The target was a DUF6197 family protein from Catenulispora, with this sequence: MADLSAQVDSDLEHAARVILRNGLNQGSLYDYEQADQDKIPLKDCRVCGLGTIHIVISGTPSPNRWSSDRYNAVIDRINDYMWIHHTGYTLPKWNDEPGRTADQVAELLRSAAAWRPTPTEALADTCALVPA

The starting design was a 67-residue minibinder: MSEPMTREERYDAYPIGREVGAEYGPERVDLAQRLAARLVTRVWGEDMTEEEFRAKLRAEVEAVLAR

Co-folded model of the target and the binder:
């Protein structure tokens, strides 16, 4: 069964296209000035890496108010990837580092989409009991 | 602490993951830290207290350990 995994790949690739189209926002899920002052539709505002995932999954960069298997699987894939390749960072923290670019966020999202964890890297395998 | 976690507190879920993981043993710290990063990101933007976050994290750890 890999239907959810394929959906996660597609969602992350789509999210990368969205942030490249809209541009990067830091400090919040989307650029509130674009929405409030320039009256740009929420889905077209600059977004952070999490905000672009929200657009793909729910059509809006706004905070997720309910979970779904699809949303959780996307979030879990990107954070598991970052545990291995950017240890010490969550997606929001990494997004907000000074000098971050939309291209870098898009590349992170695409890299997570292509990533296939080894058994040791997979979270289920890290749960093995350790002998006393 | 009944106040929602600040953005600064949410940036670094790993200290919370370490503390919660240690409740289950030193060998569970990495698991709990990975789950904390997942959880804080999943719920980003929700009003959640640290106590609520820790409770949800414990539930996640226990669910993984129970299989």
């Amino acid at each position: 069964m890999a239907d959810l995994s394929a959906q996660v790949d597609s969602d992350l690739e789509h999210a990368a296209r969205v942030i490249l189209r809209n541009g990067l926002n830091q400090g919040s899920l989307y650029d509130y000035e674009q929405a409030d002052q320039d009256k740009i539709p929420l889905k077209d505002c600059r977004v952070c890496g999490l905000g672009t995932i929200h657009i793909v999954i729910s059509g809006t960069p706004s905070p997720n108010r309910w979970s779904s298997d699809r949303y959780n699987a996307v979030i879990d894939r990107i954070n598991d990837y970052m545990w291995i390749h950017h240890t010490g960072y969550t997606l929001p923290k990494w997004n907000d580092e000074p000098g971050r670019t939309a291209d870098q966020v898009a590349e992170l999202l695409r890299s997570a989409a292509a990533w296939r964890p080894t058994p040791t890297e997979a979270l289920a395998d890290t749960c093995a009991l350790v002998p006393a | 602490m009944s106040e929602p976690m600040t953005r600064e507190e949410r940036y670094d879920a790993y200290p919370i993951g370490r503390e919660v993981g240690a409740e289950y043993g030193p060998e569970r710290v990495d698991l709990a830290q990975r789950l904390a990063a997942r959880l804080v990101t999943r719920v980003w933007g929700e009003d959640m207290t640290e106590e609520e976050f820790r409770a949800k994290l414990r539930a996640e750890v226990e669910a993984v350990l129970a299989r």

The site on the target combined helical residues, including the acidic D76 and D80 and the aromatic W83, with loops around P63 and Y89 and a C-terminal stretch from T120 to A132. All structures and binding effects described here were computed, and none was measured. Each variant was made from, and compared with, the best design up to that point, called the reference.

The first variant combined D to Q at position 12, R to A at 38, R to S at 42 and V to I at 64. In binder helix 3, R38 had formed salt bridges with target D76 and D80, and R42 with D76. D12 had grazed target K93, and V64 had rested against C127. The bottom line was far poorer predicted binding. No reliable pose emerged; losing both arginines beside an acidic patch was a plausible cause, though neither loss was isolated.

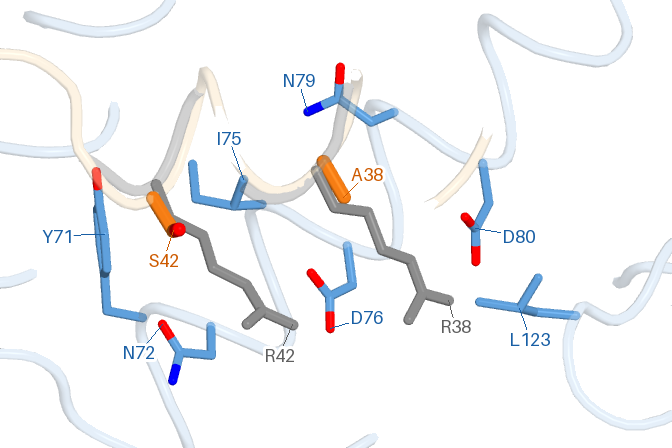
R to A at 38 and R to S at 42, overlaid on the earlier pose near target D76 and D80, with old side chains gray, new ones orange and target residues blue. The close-ups each come from a single predicted structure, whose polar contacts are dashed; the discussion ignores those that don't recur across predictions.

Next came V to I at position 64 alone, where helix 4 met target C127. Under this replacement, predicted affinity hardly moved. Isoleucine kept the same contact, suggesting that the previous loss came from the other replacements.

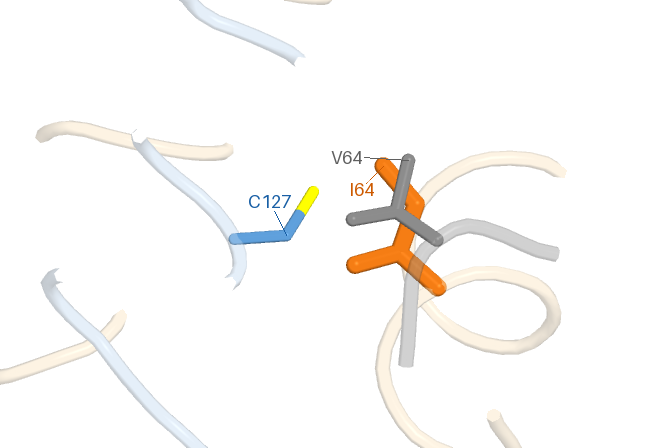
V to I at 64, beside target C127.

Another variant joined L to I at position 31, L to K at 35, A to H at 37 and G to A at 45. Binder L35 had leaned on target L123; more faintly, L31 had reached target L123 and C127, A37 target N79 and T90, and G45 target P63. This variant was predicted to perform worse than the reference. K35 paired with target D125 and H37 met W83 and T90, but binder Y14 lost its hold on target G88 and Y89. The bulkier histidine may have disturbed that neighboring contact.

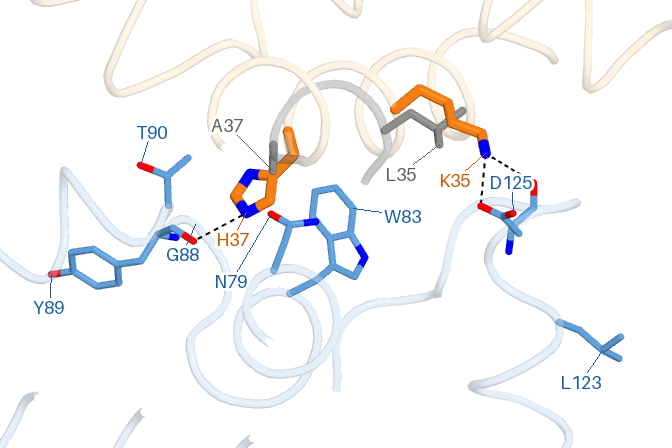
A to H at 37 and L to K at 35, with target W83, T90, L123 and D125.

R to E at position 28 reversed a charge in helix 3 that had brushed target C127, A128 and L129. On balance, predicted binding was unaffected. Glutamate made no lasting contact, consistent with a peripheral position.

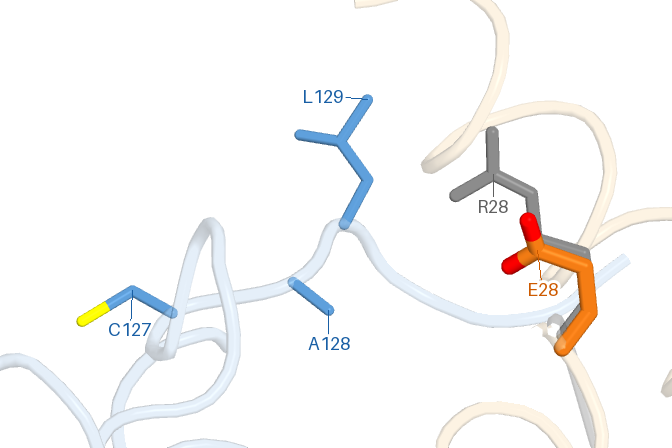
R to E at 28, near target C127, A128 and L129.

The next variant carried R to K at position 10, Y to F at 14, E to F at 46 and E to A at 60. Binder Y14 had lain against target W83, G88 and Y89, hydrogen-bonding to the Y89 backbone. E46 had skimmed target N64, while R10 and E60 had no steady partners. With these replacements, predicted affinity moved upward, and the variant became the reference. In a shifted pose, F14 added target T90, F46 settled against target N64 and R65, and A60 met L129; K10 stayed unengaged. Binder R38 also gained hydrogen bonds to the target backbone at L123 and A124. Broader nonpolar contact probably helped, but no single replacement could be credited.

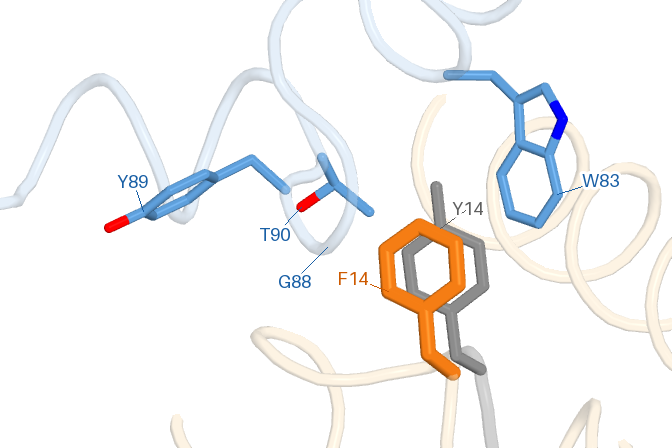
Y to F at 14, with target W83, G88, Y89 and T90.

R to L at position 34 was then combined with L to D at 35, R to Q at 42 and F to L at 46. R34 had paired with target D80 and R42 with D76 and D125, while L35 had covered target L123 and F46 target N64 and R65. Against the target, the modelled variant performed far worse than the reference. The pose shifted, the new side chains made faint contact or none, and binder R38 lost its hydrogen bond to target L123. Removing charge pairs and nonpolar cover together likely undermined the interface.

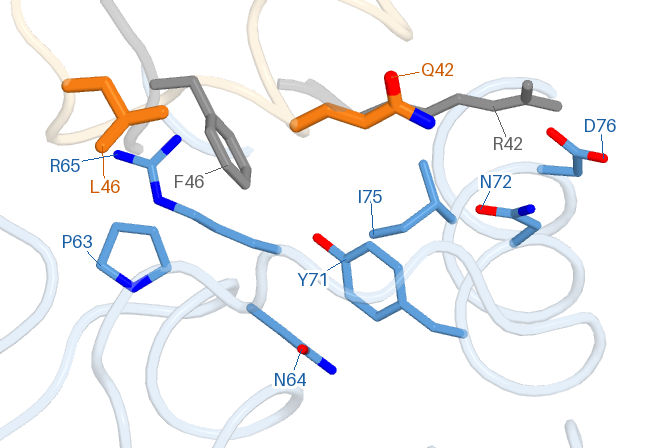
R to Q at 42 and F to L at 46, near target N64, R65, Y71 and D76.

S to N at position 2 altered a loop residue with no regular target contact. The net result was essentially unchanged predicted binding. Asparagine also found no partner, as might be expected at a chain end away from the site.

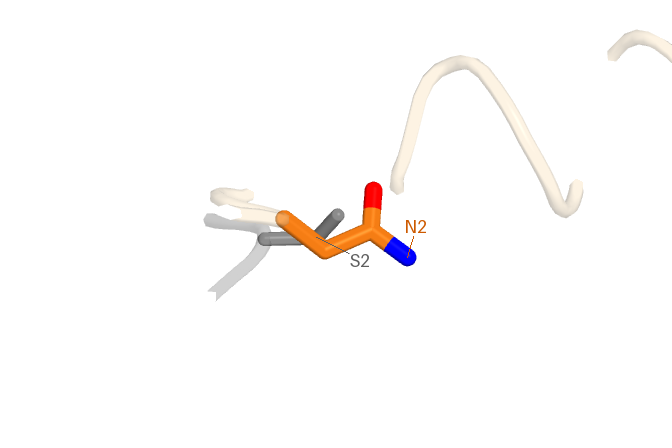
S to N at 2, with no target residue close enough to draw.

L to F at position 39 changed a helix 3 residue that had rested on target L129. Under this replacement, computed affinity moved downward. Phenylalanine held no steady contact, binder R42 lost target D125 and L129, and binder V64 lost T126. The ring may have fitted poorly beside the target's C-terminal stretch.

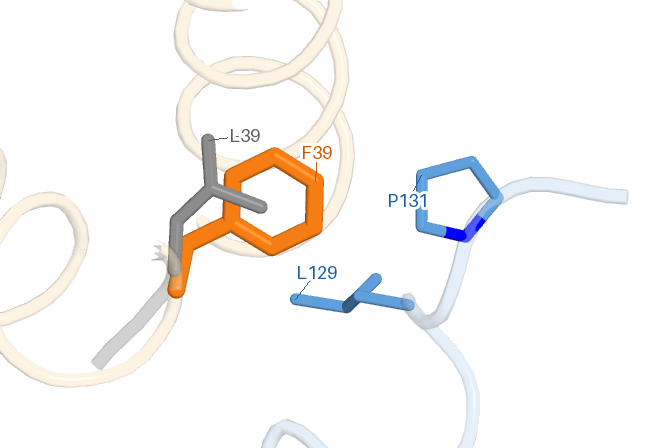
L to F at 39, near target L129 and P131.

F to M at position 14 exchanged the helix 2 ring that had spanned target W83, G88, Y89 and T90. The variant fared worse than the reference in the prediction. Methionine retained only W83, and binder D30 lost its own contact with that residue. Since both tyrosine and phenylalanine had reached the adjoining loop, a broad aromatic face seemed to suit this surface better than a flexible chain.

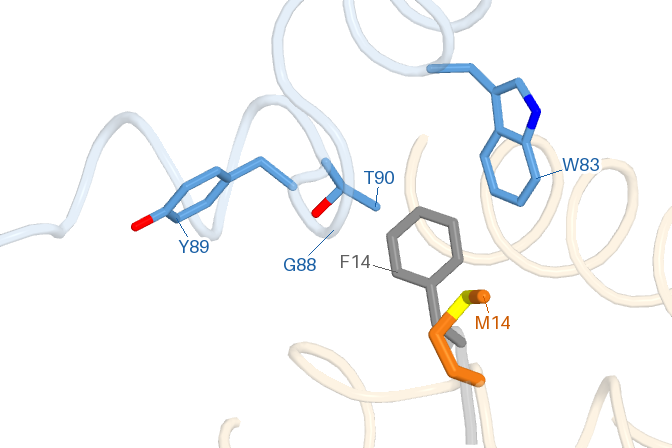
F to M at 14, with target W83, G88, Y89 and T90.

Y to E at position 11 changed a helix 1 residue that had touched target K93 and hydrogen-bonded to D96. The bottom line was about the same predicted binding. Glutamate stayed against K93 but sat near the like charge of D96, while binder R7 gained a salt bridge to D96. These effects may have cancelled.

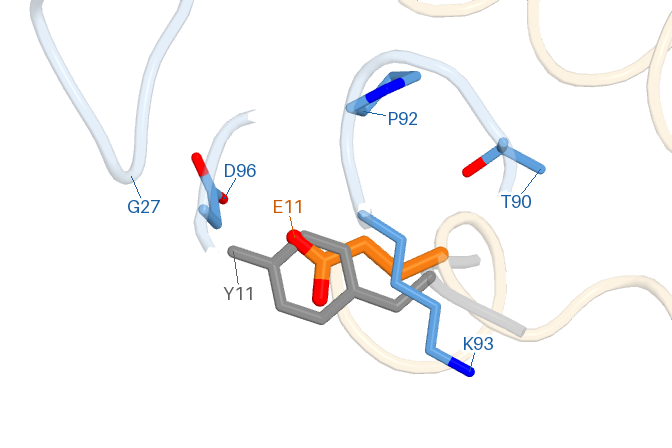
Y to E at 11, near target P92, K93 and D96.

A to V at position 60 enlarged a helix 4 side chain lying against target L129. With valine there, predicted affinity fell sharply. The complex could not be modelled with confidence, so no contacts explained the drop. Valine's branching close to the backbone may have suited the helix or its fit against the target poorly.

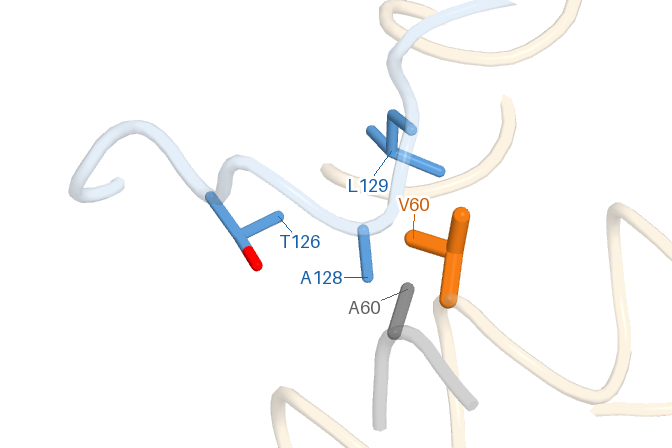
A to V at 60, overlaid on the earlier pose near target T126, A128 and L129.

V to T at position 43 placed a hydroxyl at the end of helix 3, where valine had only grazed target P131. This variant was predicted to perform far better than the reference and took its place. Threonine sat more fully against P131 and binder W44 gained target L29, although binder R42 lost its backbone hydrogen bond to target Y71. A polar group of similar size may have seated the helix end better, but these modest changes did not fully explain so large a gain.

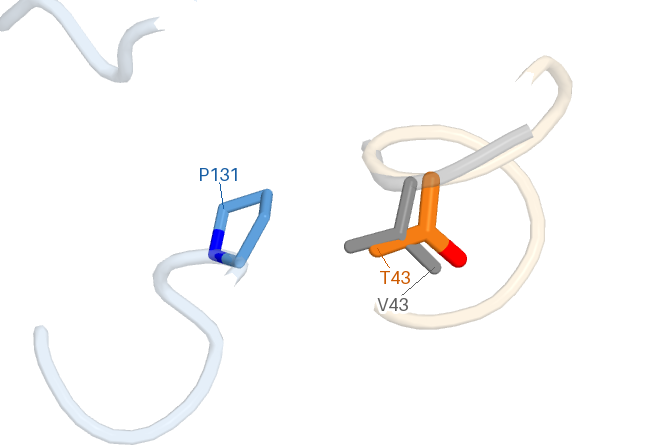
V to T at 43, beside target P131.

The following variant combined Y to V at position 11, R to T at 34, R to Q at 42 and A to M at 60. On the target, Y11 had hydrogen-bonded to D96, R34 and R42 had paired with D80 and D76 respectively, and A60 had touched L129. The upshot was far poorer predicted binding. Without a dependable pose the cause stayed uncertain, though losing the R34 salt bridge was one candidate.

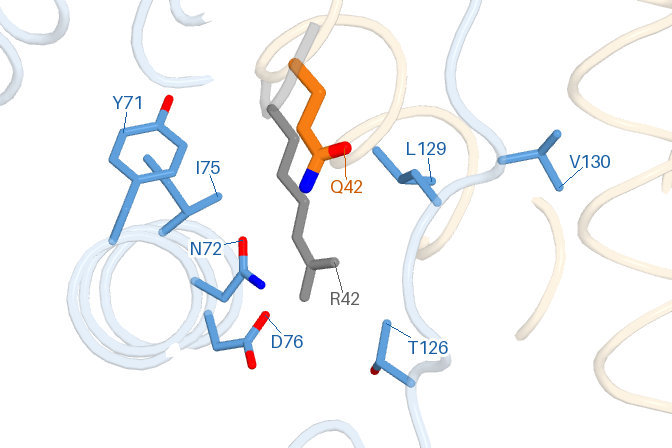
R to Q at 42, near target N72, I75, D76 and T126.

R to I at position 34 came next, with R to W at 38, R to M at 42 and F to Y at 46. Between them, the arginines had engaged target D76, D80 and the C-terminal backbone, while F46 had lain along target P63, N64 and R65. Under these replacements, modelled affinity dropped steeply. I34 kept target W83 and L123, W38 lay against D76 and N79, M42 met Y71, and Y46 hydrogen-bonded to the target's P63 backbone. Nonpolar bulk apparently could not substitute for positive charge over the aspartates.

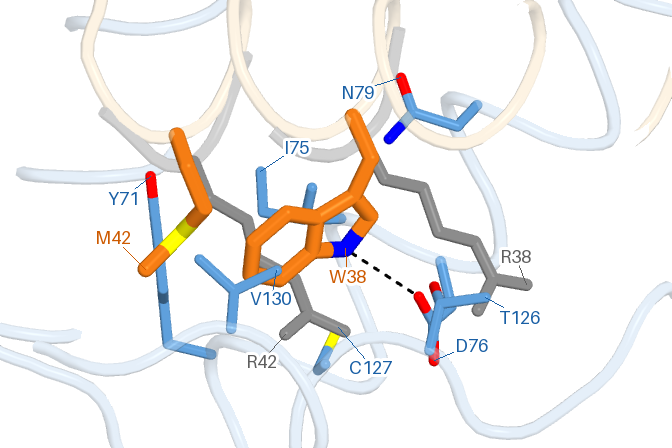
R to W at 38 and R to M at 42, with target Y71, D76, N79 and C127.

A to S at position 37 added a hydroxyl to a helix 3 residue in light contact with target N79 and T90. Against the target, the variant's computed performance was far below the reference. Serine hydrogen-bonded to N79, but binder F14 lost target Y89 and T90, and binder D30 lost W83. The new bond seemed to come at the expense of nearby packing, echoing the losses at position 14 in the H37 variant.

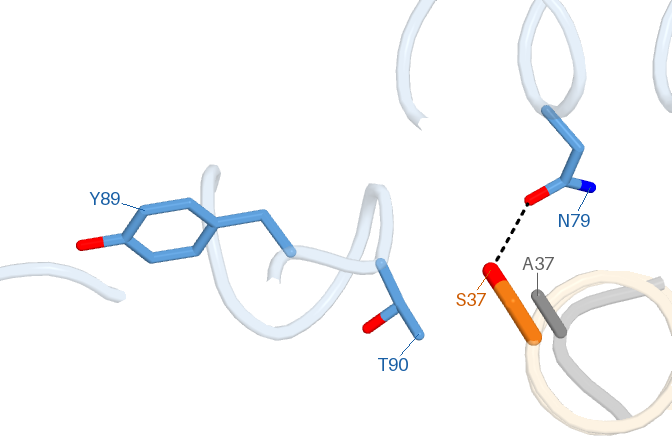
A to S at 37, near target N79, Y89 and T90.

Another variant carried Q to E at position 33, A to V at 37, R to L at 38 and G to T at 45. Q33 had touched target W83 and R38 had bridged D76 and D80; A37 had brushed target N79 and T90, and G45 target L29 and P63. The overall result was poorer predicted binding. E33 kept W83, V37 pressed closer to N79 and T90, and T45 hydrogen-bonded to the target backbone at P63, R65 and W66. However, L38 could form no salt bridges and binder F14 lost target T90, which probably outweighed the additions.

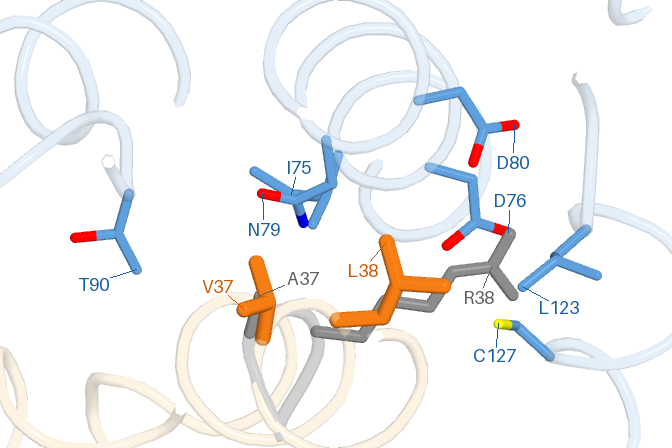
R to L at 38 and A to V at 37, with target D76, N79, D80 and T90.

L to M at position 39 changed a leucine that, in this reference, only skimmed target L129. With methionine, predicted affinity moved far downward. The new side chain made fuller contact with L129 and binder Y11 gained target P92, so the contacts did not explain the result.

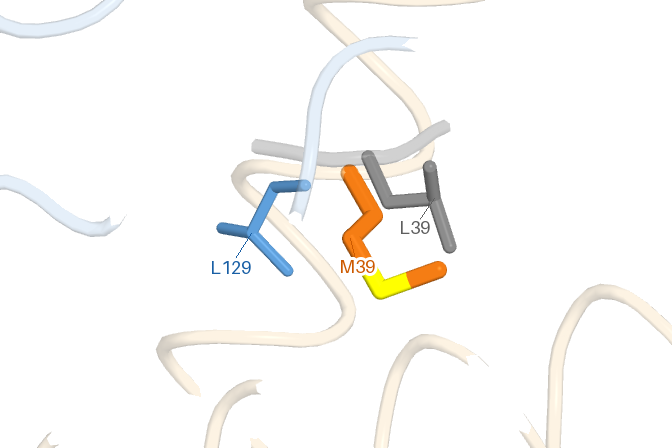
L to M at 39, beside target L129.

R to T at position 42 shortened a helix 3 residue that had touched target N72, I75 and L129, paired with D76 and hydrogen-bonded to the T126 backbone. The variant was predicted to perform better than the reference and was carried forward. Threonine hydrogen-bonded to the backbone of target V130. With binder R38 still pairing with D76, R42 was apparently dispensable, and a short polar residue may have let the target's tail lie closer.

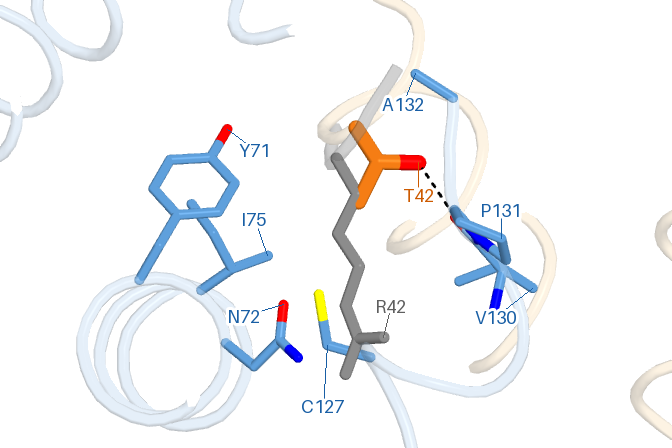
R to T at 42, near target Y71, I75, V130 and P131.

That variant was the best overall, with a confidently modelled interface and far better predicted binding than the start. It retained R to K at position 10, Y to F at 14, R to T at 42, V to T at 43, E to F at 46 and E to A at 60.

Its sequence was: MSEPMTREEKYDAFPIGREVGAEYGPERVDLAQRLAARLVTTTWGFDMTEEEFRAKLRAAVEAVLAR

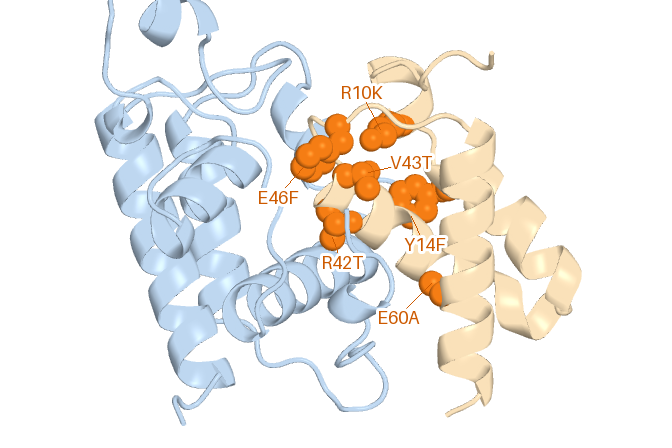
The final complex, with the target pale blue, the binder pale orange and side chains that differ from the start as orange spheres.

The predictions favored a binder centered on helix 3, with arginines at 34 and 38 facing target D80 and D76 and reaching the C-terminal backbone. Every variant lacking either fared worse, although always alongside other replacements. Single replacements supported threonine at 42 and 43 beside the target's tail, an aromatic ring at 14 across target W83 and its adjoining loop, leucine at 39, and alanine at 37 and 60. Phenylalanine at 46 covered the target's P63 loop, but its benefit was never isolated. Binder R7, T41 and W44 also held the interface and were never varied, while positions 2, 11, 28 and 64 each tolerated the replacement tried there alone.

The predictions disfavored stripping positive charge from 34 and 38, giving up the ring at 14, and placing serine at 37, valine at 60, or phenylalanine or methionine at 39. They also argued against judging a replacement by its own new contacts, since an added hydrogen bond could accompany lost packing nearby and weaker predicted binding.